Q: The site on this DUF4440 domain-containing protein from Roseobacteraceae mixes charged arginines with nonpolar prolines, aromatic rings and aliphatic side chains. How does a 68-residue minibinder suit both kinds of chemistry?

The target is: MRQHRWTHITLAACSAAAFGLGMALPAYADDAADEAAIKGLWQTYSTARVDADAETWLSLWDAEGIQMPPGIPARGFDVLQESVPKAFVPGAVTAMEIDPIDIEIAGDWAFSRGVYSSTRMRDGQEMELDGKFLTILKRQDDGTWKIYRDCFNSNN

The starting binder is: MAKEVYDLFGKDPAAAKDIVEKFLKENGLTKYDDEVISQVARYLMEKYDLDDPEDFILLRELVKKLLQ

The predicted pose of the binder on its target:
Amino acid sequence: MRQHRWTHITLAACSAAAFGLGMALPAYADDAADEAAIKGLWQTYSTARVDADAETWLSLWDAEGIQMPPGIPARGFDVLQESVPKAFVPGAVTAMEIDPIDIEIAGDWAFSRGVYSSTRMRDGQEMELDGKFLTILKRQDDGTWKIYRDCFNSNN
Amino acid sequence: MAKEVYDLFGKDPAAAKDIVEKFLKENGLTKYDDEVISQVARYLMEKYDLDDPEDFILLRELVKKLLQ
Repeated sequence: MRQHRWTHITLAACSAAAFGLGMALPAYADDAADEAAIKGLWQTYSTARVDADAETWLSLWDAEGIQMPPGIPARGFDVLQESVPKAFVPGAVTAMEIDPIDIEIAGDWAFSRGVYSSTRMRDGQEMELDGKFLTILKRQDDGTWKIYRDCFNSNN
Repeated sequence: MAKEVYDLFGKDPAAAKDIVEKFLKENGLTKYDDEVISQVARYLMEKYDLDDPEDFILLRELVKKLLQ
């Protein structure tokens, strides 16, 4: 009685359900959830930028992430951790819109291409910027997505 | 430092122009094409200790307007 329950539970639970579920999970369902998570990442990016919330903004980055901005050299996550808290000034960015036109999922990697705009306050005047981006995202061990490479440039 | 450069362009454009023209002269830059505008913007970012990539874009626009 005790030996049968132990052996039966171990064999039935571990072999069929775990392997089958792991292999059988629908790709389209995972892709839809992953697309929603990546869209959520861009929304958090935008709100953190407007709120000048450096800690939240930095939390979106993989530890090996590299930013590739216009006009200045590419910089790694360690440099971003130093510079971003200094650069994020409350009230300086009043609006930001990110439209991730393409999101493509390939296992633990994704890339997103789109357009962005931001409104900045400088000397009491609003200045509008717009541009485009191509971003590589990496799935983390906990299943969340983080920015791995972010390349963007201005339309100006 | 960020507010200092924008106050300069907004409130004292003649002084902003003097700074930009000094840089251009010191570097032998006589054409005001897109690459020269970018070099000036990078110089201003370094001079005023700016790390935000959007400041590069904004400073390019201000420099273009200043040199027109």

A: We can compare each design with the parent sequence, meaning the best one so far. All structures and outcomes here are computed predictions, with no laboratory measurement behind them.

Q: What does D51P do, in the binder's loop before helix 4?

A: The modelled interface improves greatly, and the edit enters the parent sequence. Like the aspartate, proline hydrogen-bonds through its backbone to target R75 and rests against S83, but it also reaches target K86 and A87. Its ring may steady the loop, though nearby contacts shift too: binder D52 gains a salt bridge to target R122, while binder E54 loses one to target R120.

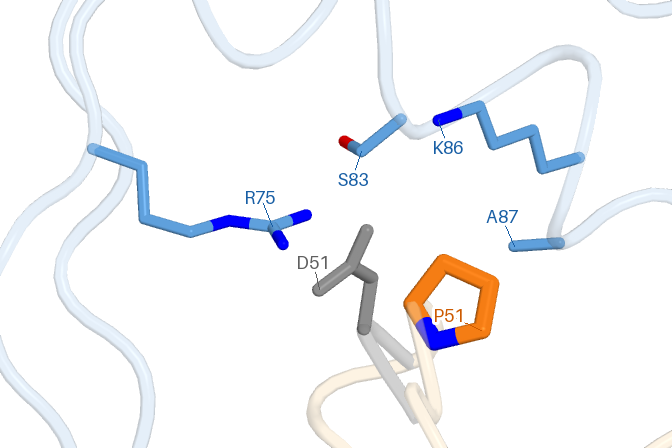
D51P beside target R75, S83, K86 and A87, with the old side chain gray, the new one orange and target residues blue. Throughout, dashed lines are the polar contacts of just the one model drawn; the discussion ignores those that don't recur across predictions.

Q: And the charge reversal E61R, in helix 4?

A: It is expected to help, and is carried forward. The glutamate only grazes target N156, whereas arginine hydrogen-bonds to it and to the backbone of target E128. Longer reach and hydrogen-bond donors probably suit this spot.

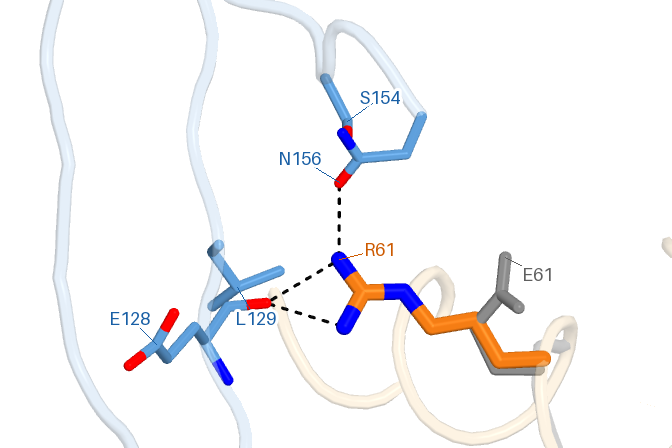
E61R with target E128, L129, S154 and N156.

Q: What about P53S, at the start of that helix?

A: The modelled interface deteriorates, so proline stays. It lies against target P69 and R75, and serine keeps only the P69 contact. A small polar side chain seems to cover this surface less well.

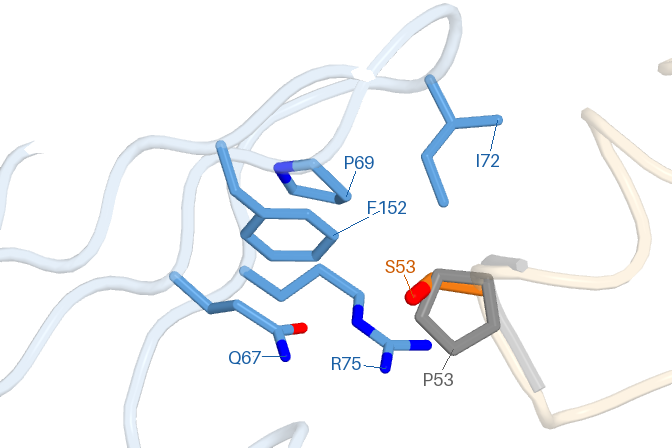
P53S with target Q67, P69, I72, R75 and F152.

Q: How does L58Y fare, further along helix 4?

A: It is expected to hurt badly. Leucine nestles against target R120, M127 and L129, while tyrosine keeps M127 but trades the others for R122. Binder I57 also loses target L129, suggesting that the ring disturbs the neighboring fit.

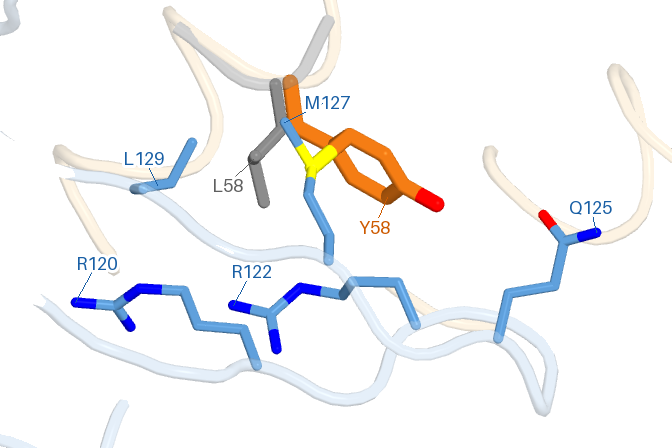
L58Y with target R120, R122, Q125, M127 and L129.

Q: Back in the loop, what comes of P51H?

A: The prediction is about the same, and the parent sequence keeps proline. Histidine preserves the backbone bond to target R75 and the packing against S83, K86 and A87, adding a hydrogen bond to S83 without evident benefit. That shared packing may matter more than proline's rigidity.

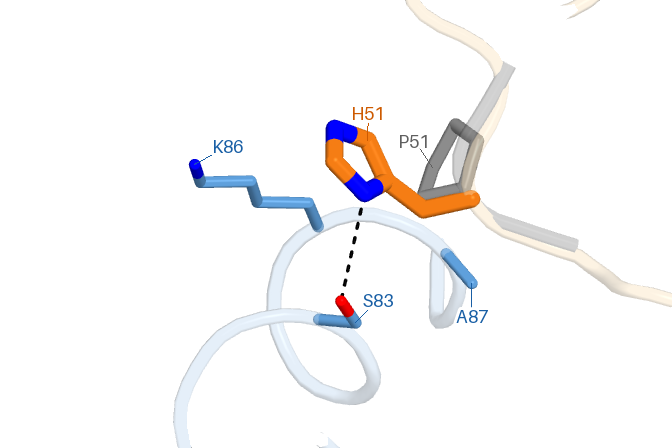
P51H with target S83, K86 and A87.

Q: What does Y6W do in helix 1?

A: It makes little difference to the modelled interface and is not adopted. Either aromatic ring leans on target R122, so the larger one apparently does the same job.

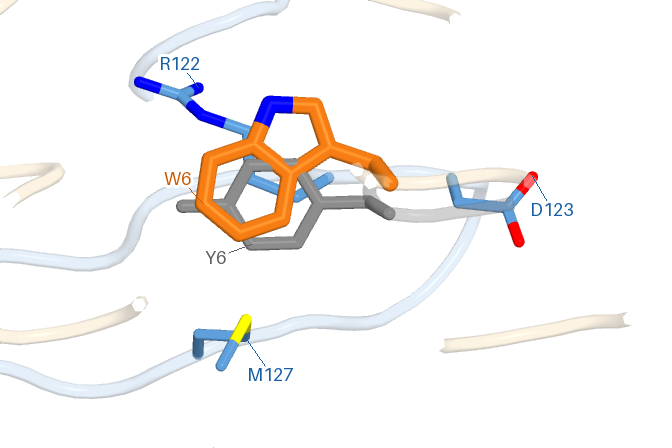
Y6W with target R122, D123 and M127.

Q: And R61V, in helix 4?

A: The modelled interface deteriorates sharply. Valine touches target M127, but its short nonpolar side chain cannot replace arginine's hydrogen bonds to target E128 and N156. This supports the idea that the position needs polar reach.

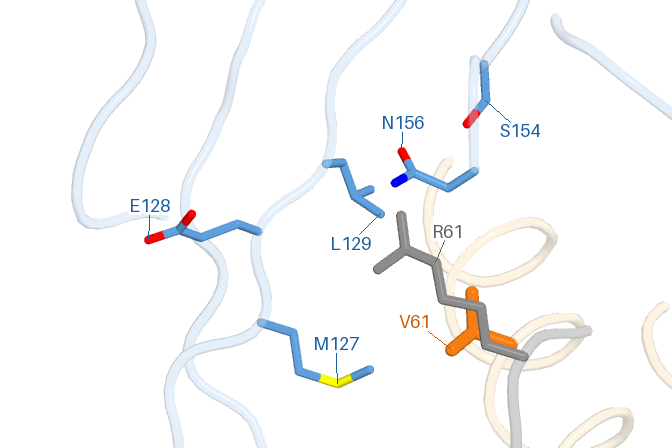
R61V with target M127, E128, L129, S154 and N156.

Q: What happens with the loop edit D52Y?

A: This edit is expected to hurt a great deal. Aspartate forms salt bridges with target R49, R120 and R122. Tyrosine instead lies against target A87 and F88 and hydrogen-bonds to the A87 backbone, apparently a poor exchange for a negative charge among arginines.

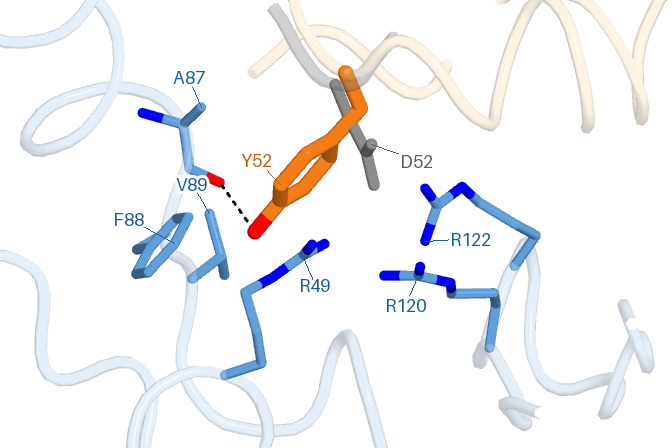
D52Y with target R49, A87, F88, R120 and R122.

Q: How about D55T, early in helix 4?

A: Here the modelled interface deteriorates markedly. The aspartate's salt bridge with target R122 gives way to a glancing touch, and binder D52 loses its own bridge to that arginine. The acids may work together to hold it in place.

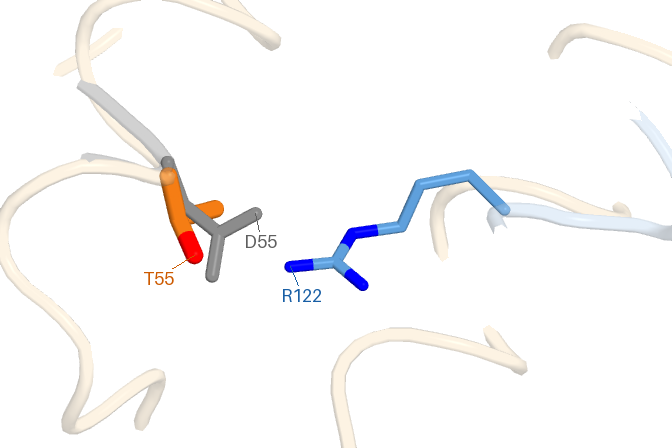
D55T with target R122.

Q: Next door, what is the effect of F56Y?

A: The predicted result is essentially unchanged, so phenylalanine remains. Both rings cover the target loop at P70, G71 and I72, and the added hydroxyl finds no new partner.

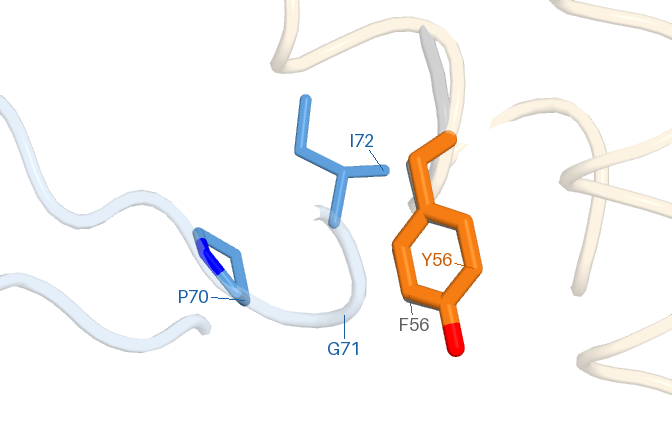
F56Y with target P70, G71 and I72.

Q: What about R42G, in helix 3?

A: It is expected to hurt. Arginine hydrogen-bonds to the backbone of target G71, whereas glycine makes no lasting contact, and binder F56 loses its hold on target I72. Glycine's flexibility could also loosen the helix.

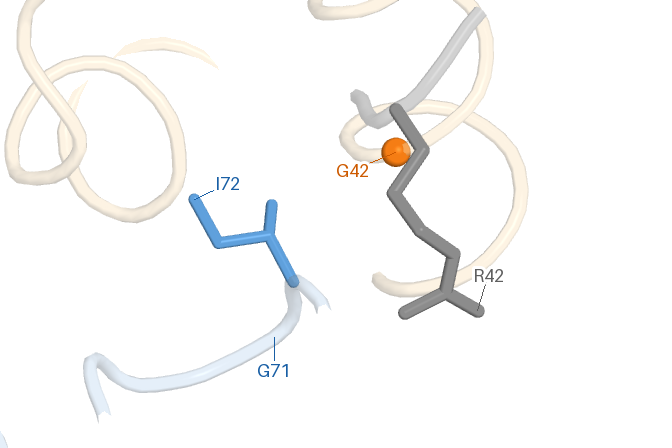
R42G with target G71 and I72.

Q: How does the design with L58W in helix 4 compare?

A: Its modelled interface deteriorates severely. Like tyrosine, tryptophan meets target R122 and M127 while giving up leucine's contacts with R120 and L129. Binder R61 also loses its bond to the target E128 backbone, so the extra bulk seems hard to accommodate.

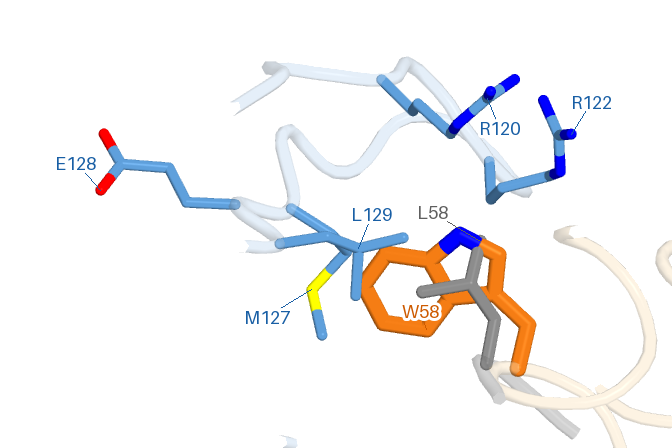
L58W with target R120, R122, M127, E128 and L129.

Q: And L58Q, at the same position?

A: That too is expected to hurt greatly. Glutamine retains leucine's contacts with target R120, M127 and L129 and even hydrogen-bonds to R122, so its own contacts do not explain the drop, although binder D52 loses its bridge to target R122. Taken together, the replacements suggest that both leucine's shape and its nonpolar character matter.

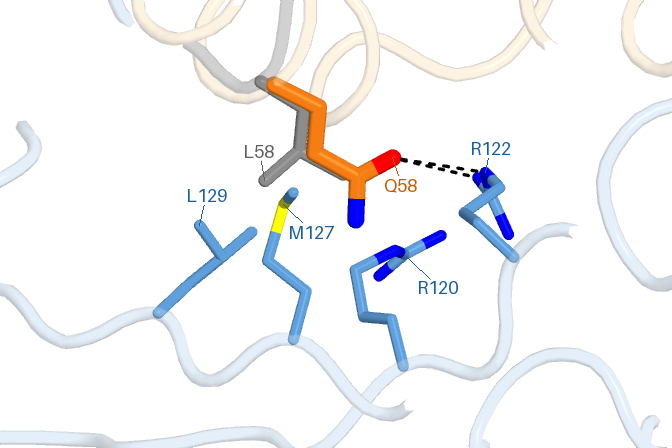
L58Q with target R120, R122, M127 and L129.

Q: What does E54M do, near the start of helix 4?

A: The modelled interface improves, and methionine joins the parent sequence. Glutamate hydrogen-bonds to target Y116 and sits against R120 and L129. Methionine gives up that bond but packs against all of these, plus target P70 and F152. A flexible nonpolar chain probably suits these largely hydrophobic surroundings better than a charge does.

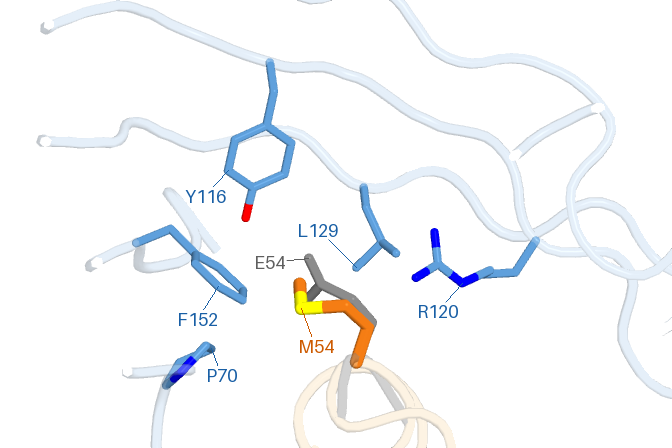
E54M with target P70, Y116, R120, L129 and F152.

Q: What follows from reversing a charge in helix 1 with D7K?

A: The prediction stays level, and the edit is not kept. Aspartate sits near the like-charged target D123, while lysine touches it without forming a salt bridge. The contacts do not explain why removing the apparent repulsion brings no gain.

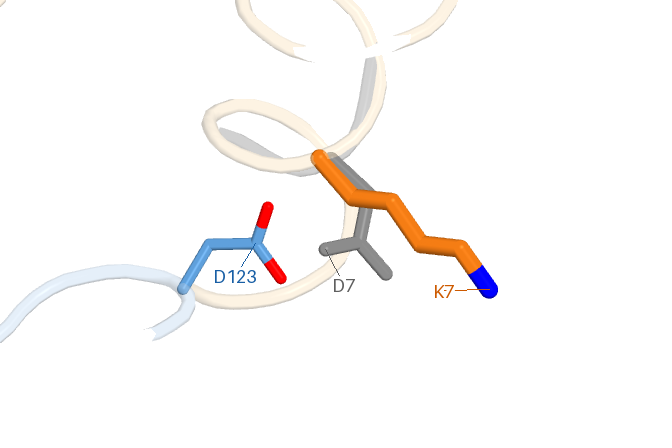
D7K with target D123.

Q: And M45I, in helix 3?

A: It is expected neither to help nor to hurt, so methionine stays. Both side chains merely brush target I72, which suggests a peripheral position.

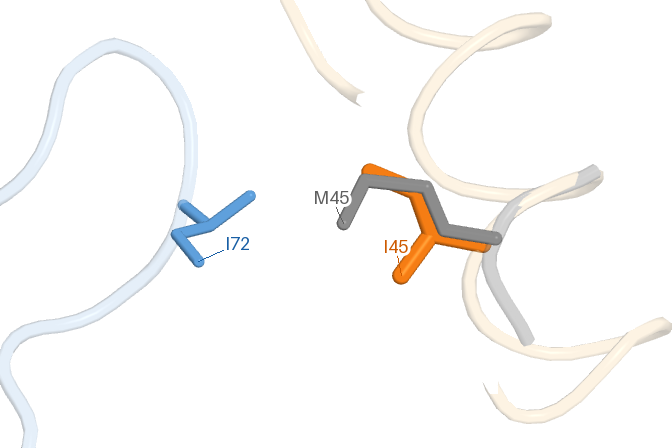
M45I with target I72.

Q: Which design comes out best overall?

A: The one carrying D51P+E54M+E61R. Its interface is predicted with confidence and improves greatly on the starting one.

Its sequence is: MAKEVYDLFGKDPAAAKDIVEKFLKENGLTKYDDEVISQVARYLMEKYDLPDPMDFILLRRLVKKLLQ

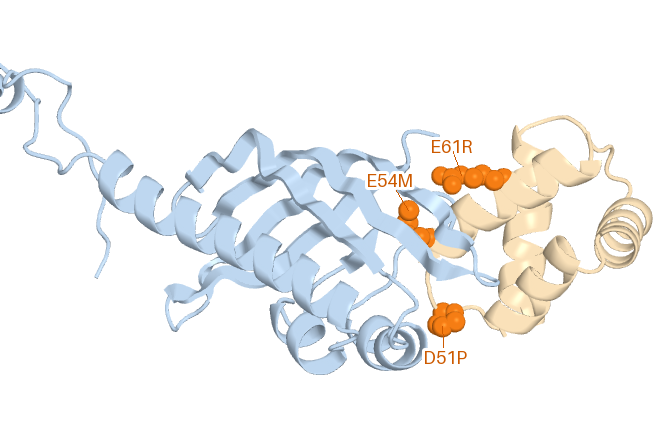
The final complex, with the target pale blue, the binder pale orange and the side chains changed by D51P+E54M+E61R as orange spheres.

Q: So what does this target want from a binder?

A: The predictions favor an interface carried by binder helix 4 and the loop before it, with a nonpolar center. Binder M54 fits among target P70, Y116, L129 and F152, while binder I57 and L58 share target L129. Binder P53 and an aromatic ring at 56, either phenylalanine or tyrosine, cover the target loop from P69 to I72. Proline or histidine at binder position 51 meets the target helix bearing S83, K86 and A87.

Around that center, they favor specific polar partners: acids at binder positions 52 and 55 for the target's arginines, and arginines at binder positions 42 and 61 for the backbone of target G71 and E128. Binder positions 6, 7 and 45 tolerate the replacements tried.

They disfavor a bulky ring or a polar amide in place of binder L58, neutral replacements for D52 or D55, serine at 53, and short side chains at 42 or 61. An added hydrogen bond alone is no assurance of better predicted binding, especially when it costs a salt bridge or a close nonpolar fit.